# Fitting a minibinder to a Planctomycetota PH domain-containing protein

The site on this target, a PH domain-containing protein from Planctomycetota, poses a problem of mixed chemistry. Exposed aliphatic and aromatic side chains lie among carboxylates, hydroxyls and open backbone groups, so a binder must cover the greasy patches while compensating the polar atoms for any water it displaces.

Target sequence: MSAPSDIGQLRDTWLQRLSDLIQTIQRWAVELRWSTRQIEVALSDSRLGKYKAPALLLQEDAIRILLEPISRSAPGAEGVVDLYLMPAYDDIASLYFYDGDWHIHYVVPEAETVAEMCHAEPRPLTKDSLRDVLEGMKKNAV

Starting binder sequence: GPEVERLFLRLNKKQFDEWVEKMDEYYNEVKARPEYRLKIRVHISKLPKTGKYFVDLILPIYPGSKAAGIIKRIVDMSLKVAAQ

The two are predicted to dock like this:
Amino acid sequence: MSAPSDIGQLRDTWLQRLSDLIQTIQRWAVELRWSTRQIEVALSDSRLGKYKAPALLLQEDAIRILLEPISRSAPGAEGVVDLYLMPAYDDIASLYFYDGDWHIHYVVPEAETVAEMCHAEPRPLTKDSLRDVLEGMKKNAV
Amino acid sequence: GPEVERLFLRLNKKQFDEWVEKMDEYYNEVKARPEYRLKIRVHISKLPKTGKYFVDLILPIYPGSKAAGIIKRIVDMSLKVAAQ
Repeated sequence: MSAPSDIGQLRDTWLQRLSDLIQTIQRWAVELRWSTRQIEVALSDSRLGKYKAPALLLQEDAIRILLEPISRSAPGAEGVVDLYLMPAYDDIASLYFYDGDWHIHYVVPEAETVAEMCHAEPRPLTKDSLRDVLEGMKKNAV
Repeated sequence: GPEVERLFLRLNKKQFDEWVEKMDEYYNEVKARPEYRLKIRVHISKLPKTGKYFVDLILPIYPGSKAAGIIKRIVDMSLKVAAQ
């Protein structure tokens, strides 16, 4: 008995969570001296169908990084958002919503083994953890 | 954006240990074959309530890469491990 209002509440809750994330990261990115621009992307979901969601472009000089929503749900997360070096995922961090908050995962691209990648620990999403990821991506930009 | 093969898995400890071991074999193959132009990224969280592992496997597909075959092998192996 998933009435249409239940699906609408699922969508609205997710879009509000994204909007809150976008606002937070936009504030921190500006404080960290990145220019920002919100754009709209299309998503598809088995329960919500096709819908539009906000994304955030971050730019410093020639370096462009996109904060892009990926999925409202995954096994173990109530939201997945990527933060990646444009245009081709040359570097990537991912944000996962669980335990009531966002966490950011960023793995050094030069890991010797997959086992080593799996030992990287997630960090709570803060201005400091965002700064560290953005600085790492700048060092890896071509 | 870029084309990405993406797989989310939820694995118990036995499945996770097997998956990592098999993934390391593929990782070595990818490192030995630069024409694949494939960068394997894995993000892991251990779920506190169940003790299971949430795995986010990220396989960017770059223009001109010759990685389609090995990507299919990685995905097929991952799904097989998760179904055990």

The 84-residue binder meets the site mainly with its first helix and three strands. Each variant is built from the baseline, the best design so far, and is compared with it. All structures and outcomes here come from computation, and none has been measured experimentally.

## The helix and the flanking strands

Asp24→Leu changes a binder helix residue that rests against target Thr113 and Val114 and hydrogen-bonds to the Val114 backbone. Predicted binding is reduced. Leucine only grazes Val114 and cannot make that bond, while binder Val20 and Met23 lose their packing, suggesting that a polar anchor helps seat the helix.

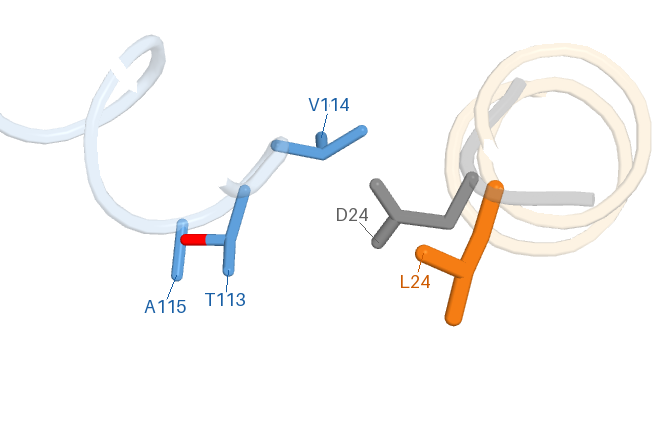
Asp24→Leu, with the old side chain gray, the new one orange, and target Thr113, Val114 and Ala115 blue. Each close-up shows one of several predicted models, with close polar atoms joined by dashes; the text counts only contacts that most of the models share.

Arg6→Ser + Phe54→Thr alters the first and third strands. Arg6 forms a salt bridge with target Asp82, and Phe54 covers the target's Ala74–Ala77 loop and Tyr96. The pair greatly reduces predicted binding, and the binder can no longer be placed reliably. Removing a charge pair and a broad aromatic contact together is probably too costly, though their shares cannot be separated.

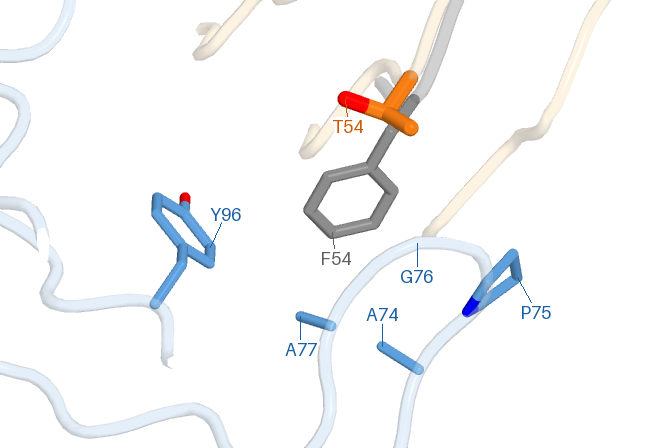
Phe54→Thr, overlaid on the baseline pose, beside target Ala74–Ala77 and Tyr96.

Asp24→Asn puts an amide in place of the carboxylate next to target Thr113 and Val114. Here predicted binding is reduced. Asparagine keeps the Val114 backbone bond but loses Thr113, so hydrogen bonding alone seems insufficient and the negative charge may matter.

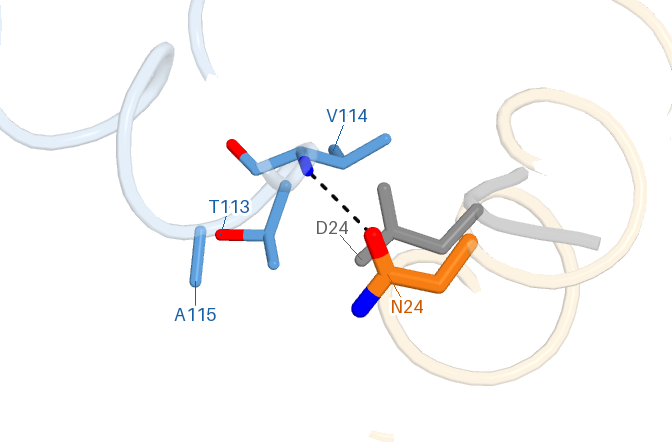
Asp24→Asn beside target Thr113, Val114 and Ala115.

Asp24→Glu + Ser45→Phe lengthens that same acid and replaces a second-strand serine that only brushes target Tyr98. Predicted binding is improved, and this variant becomes the baseline. Glu24 bonds to the backbones of both target Val114 and Ala115, while Phe45 lies against target Tyr96, Tyr98 and Pro122. Either the longer reach or the added aromatic surface could be responsible.

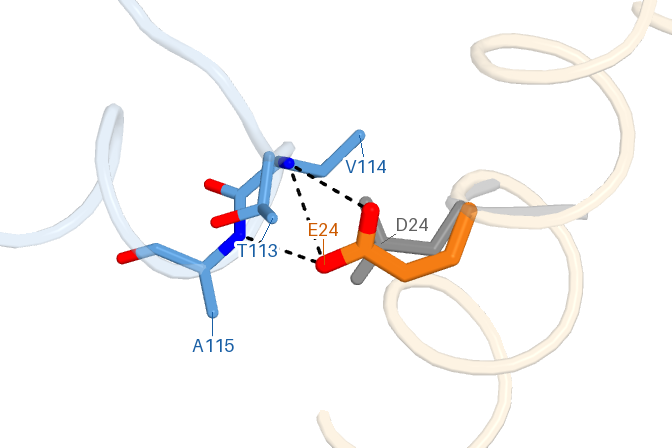
Asp24→Glu with target Thr113, Val114 and Ala115.

Further along the helix, Tyr27→Arg replaces a residue that bonds to the target Ala111 backbone and lies across Glu112, Thr113, Val114 and Met117. Predicted binding is essentially unchanged, so tyrosine stays. Arginine still touches Glu112 and Met117, and its bond to the Glu112 backbone may offset the lost contacts.

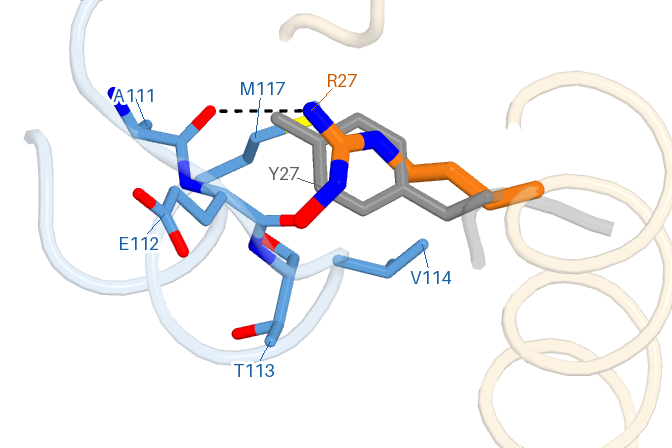
Tyr27→Arg against target Ala111–Val114 and Met117.

## Across the face of the sheet

Arg41→Ala + Phe45→Asn changes two second-strand residues. Arg41 bonds to the target Asp90 backbone, pairs with Asp91 and touches Ile92, while Phe45 covers target Tyr96, Tyr98 and Pro122. Predicted binding hardly moves, and the baseline stands. Ala41 has no stable contact and Asn45 scarcely reaches Tyr98, so both larger side chains appear dispensable. That points indirectly to Glu24 as the source of the earlier gain.

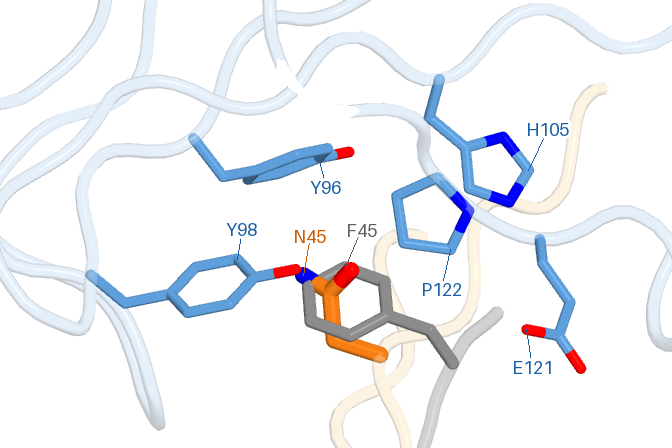
Phe45→Asn near target Tyr96, Tyr98 and Pro122.

Phe45→Met offers a flexible side chain to the patch the ring occupies. This leaves predicted binding about the same and is not kept. Methionine touches only target Tyr98, again suggesting that broad packing here adds little.

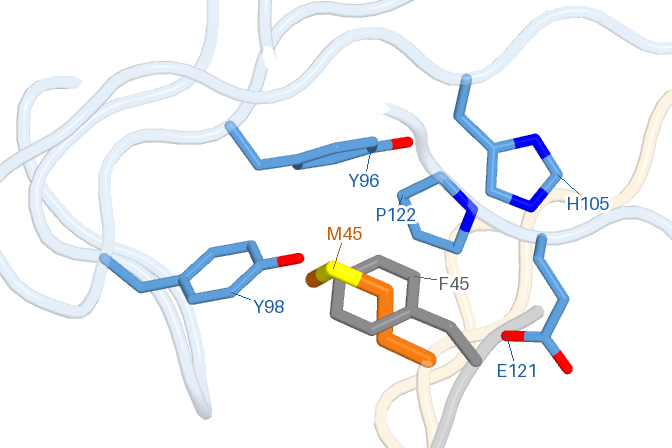
Phe45→Met near target Tyr96, Tyr98 and Pro122.

Arg6→Ile + Tyr62→Trp replaces the partner of target Asp82 and a loop tyrosine that bonds to the backbones of target Ala88 and Tyr89. Together they reduce predicted binding. Ile6 now touches target Ile70 and Trp62 rests on Ala88, but the salt bridge and those hydrogen bonds are gone. Either polar loss could explain the result.

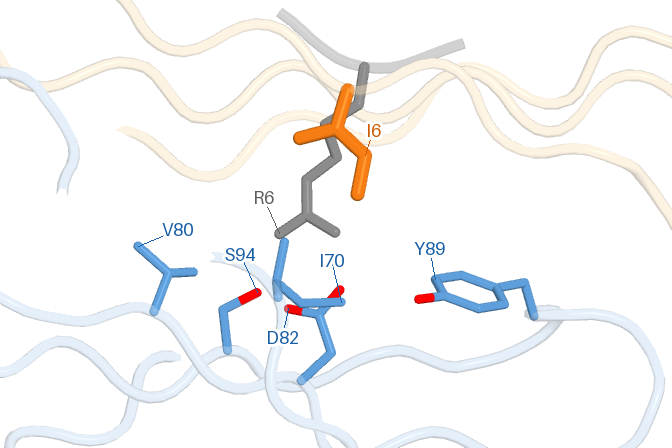
Arg6→Ile among target Ile70, Val80, Asp82 and Tyr89.

Arg10→Glu reverses the charge of a first-strand residue lying on target Pro75. There is no appreciable change in predicted binding, and the baseline is retained. Glutamate touches the same proline, so the sign of the charge seems unimportant.

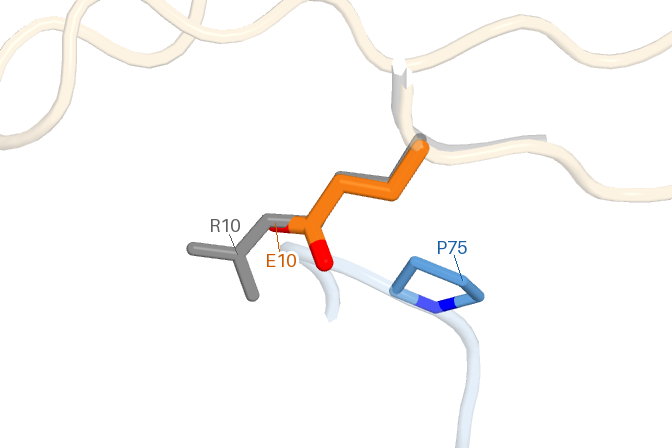
Arg10→Glu beside target Pro75.

Ile44→Phe + Ile58→Tyr puts rings on the second and third strands. Ile44 touches target Cys118 and bonds through its own backbone to target His105, while Ile58 contacts target Tyr89 and Ile92. Predicted binding is reduced. Phe44 keeps the same partners, and Tyr58 trades Tyr89 for a hydrogen bond to target Ser94. Extra bulk at either position may disturb the fit.

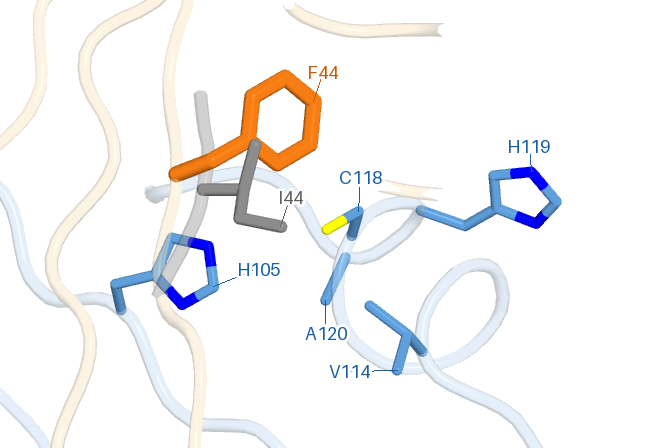
Ile44→Phe near target His105, Val114 and Cys118.

Arg10→Leu makes the side chain on target Pro75 purely aliphatic. It improves predicted binding and is carried forward. Leucine keeps the proline contact, and binder Leu47 and Lys49 gain contacts with target Tyr98 and Asp99, respectively. A proline ring probably suits a hydrocarbon neighbour better than either charged residue.

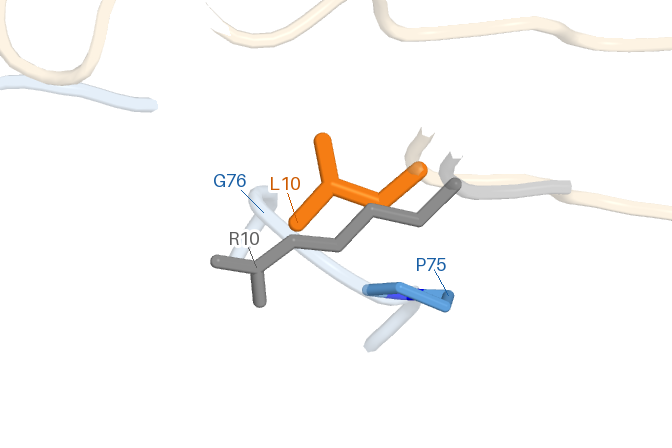
Arg10→Leu beside target Pro75 and Gly76.

Ile44→Ala shortens the side chain facing target Cys118. Predicted binding is improved, and alanine joins the baseline. Both the Cys118 contact and the backbone bond to target His105 survive, while target Tyr89 gains a hydrogen bond from binder Arg6 and loses contact with binder Ile58. A smaller residue may let the strand settle more comfortably, although its own contacts do not explain the gain.

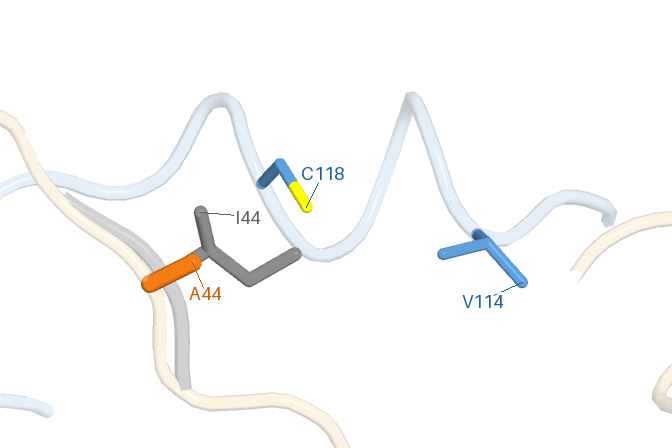
Ile44→Ala near target Val114 and Cys118.

## The middle of the site and its neighbouring loops

Ile40→Glu + His43→Tyr changes one residue that skims target Met117 and another at the centre of the interface. His43 bonds to target Ser94, Tyr96 and the Ile92 backbone, and nestles against Ala93, His105 and Val107. For this pair, predicted binding is reduced. Glu40 remains marginal, while Tyr43 keeps the backbone bond but loses those to Ser94 and Tyr96. That loss is the likelier cause, though it is not isolated here.

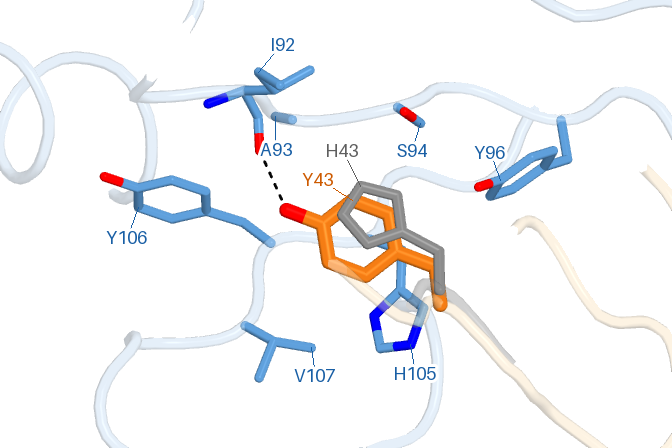
His43→Tyr among target Ile92, Ser94, Tyr96, His105 and Val107.

Leu10→Ile shifts the branch point of the side chain on target Pro75. With predicted binding effectively unchanged, leucine stays. Isoleucine makes the same contact, so hydrophobic character seems to count for more than exact shape.

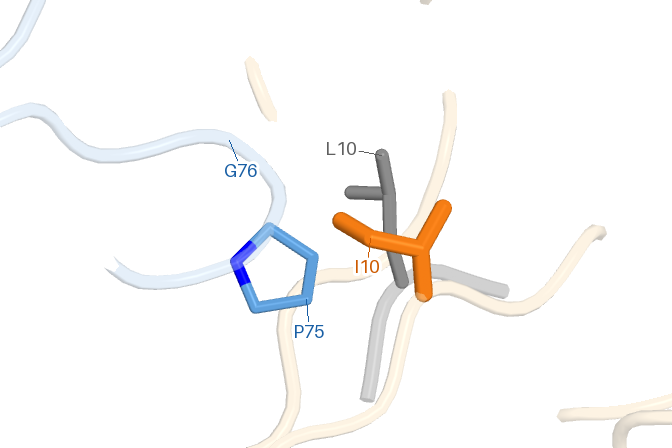
Leu10→Ile beside target Pro75 and Gly76.

Arg41→Ile replaces a residue whose contact in this baseline is a hydrogen bond to the target Asp90 backbone. Predicted binding stays about level, and arginine is retained. Isoleucine leans on target Asp90 and Ile92 instead, consistent with a permissive position.

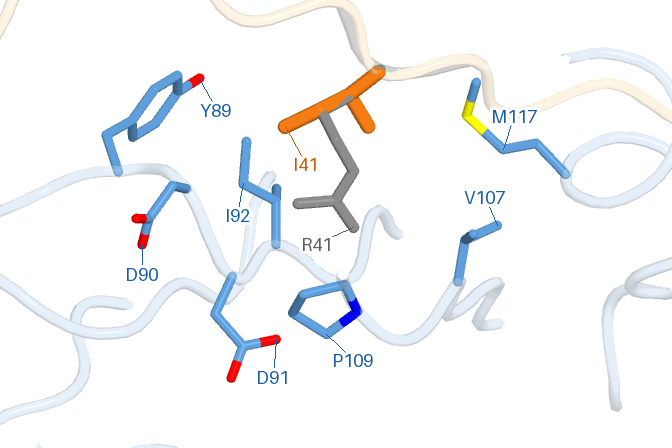
Arg41→Ile near target Asp90, Asp91 and Ile92.

Arg6→Lys exchanges the cation that pairs with target Asp82 and bonds to target Tyr89. Predicted binding is practically unchanged, and the baseline holds. Lysine gives up the Tyr89 bond, touches target Ile70 and preserves the salt bridge, which is probably the important feature.

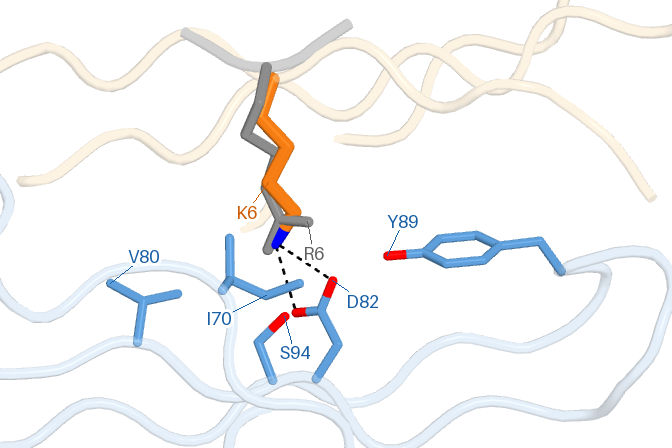
Arg6→Lys among target Ile70, Asp82 and Tyr89.

His43→Val places a small hydrophobe where the imidazole bonds to target Ile92, Ser94 and Tyr96. The substitution reduces predicted binding. Valine touches only target Tyr96 and His105 and makes none of those bonds. With nothing else substituted, this argues that histidine's combination of shape and polarity suits the site.

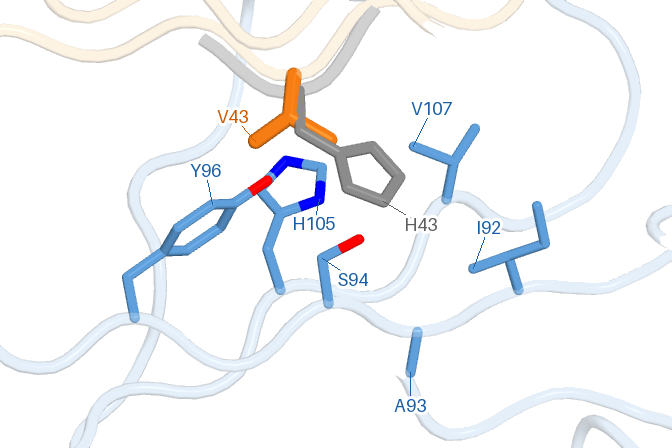
His43→Val among target Ile92, Ser94, Tyr96 and His105.

## The rim of the sheet and the helix face

Val4→Leu + Leu47→Lys alters two peripheral contacts: Val4 sits on target Tyr89, and Leu47 on target Gly76 and Tyr98. Predicted binding is much the same, and neither substitution is kept. Leu4 still meets Tyr89, while Lys47 loses Tyr98 but bonds to the Gly76 backbone, plausibly an even trade.

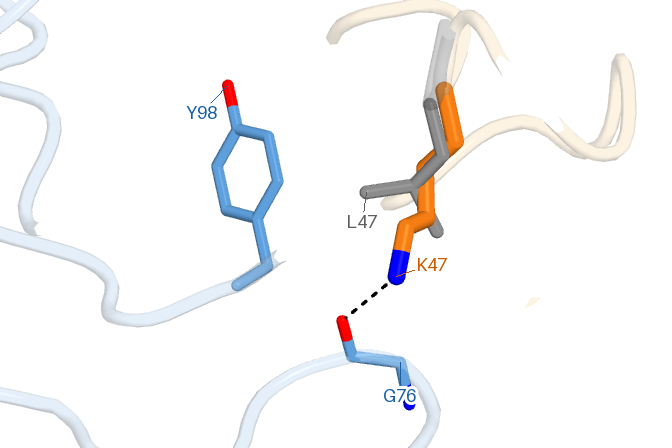
Leu47→Lys with target Gly76 and Tyr98.

Tyr27→Phe removes the hydroxyl from the helix residue that bonds to the target Ala111 backbone. Predicted binding is nearly unchanged, so tyrosine remains. The ring still covers target Glu112, Thr113, Val114 and Met117, suggesting that the hydrogen bond contributes little.

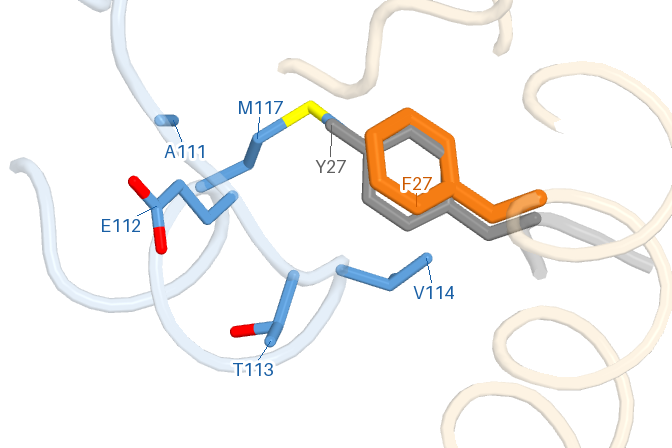
Tyr27→Phe against target Ala111–Val114 and Met117.

## The whole interface

The best design carries Arg10→Leu + Asp24→Glu + Ile44→Ala + Ser45→Phe. Its predicted binding is greatly improved over the start, and its interface is modelled with confidence.

Final binder sequence: GPEVERLFLLLNKKQFDEWVEKMEEYYNEVKARPEYRLKIRVHAFKLPKTGKYFVDLILPIYPGSKAAGIIKRIVDMSLKVAAQ

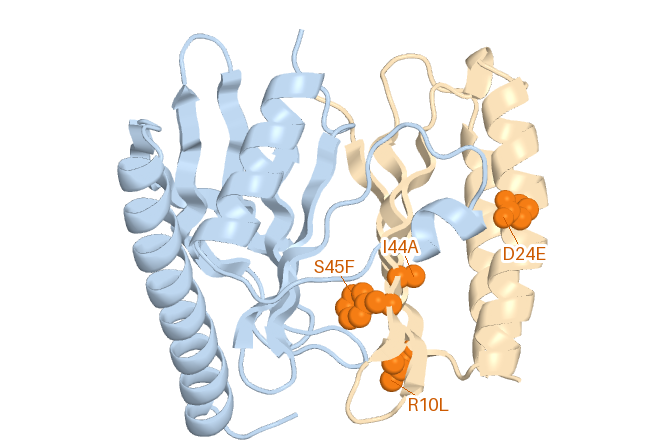
The final complex, with the target pale blue, the binder pale orange, and side chains that differ from the start as orange spheres.

The predictions favor a binder with a few well-matched polar anchors. Position 24 prefers an acid, probably glutamate, against the backbone of target Val114 and Ala115. Position 43 prefers histidine, which reaches target Ser94 and Tyr96. Position 6 accepts arginine or lysine opposite target Asp82, although its charge is only ever removed alongside a second substitution.

Around these anchors, the models favor leucine or isoleucine at position 10, over target Pro75, and a small side chain at position 44, beside target Cys118. Binder Phe54, Ile58 and Tyr62 are prudent to keep, on the evidence of paired substitutions alone. Binder positions 4, 27, 41, 45 and 47 tolerate the alternatives tried. The changes to avoid are neutralizing the acid on the helix, exchanging the polar anchors for hydrophobes, and adding aromatic bulk at positions 44 and 58 together.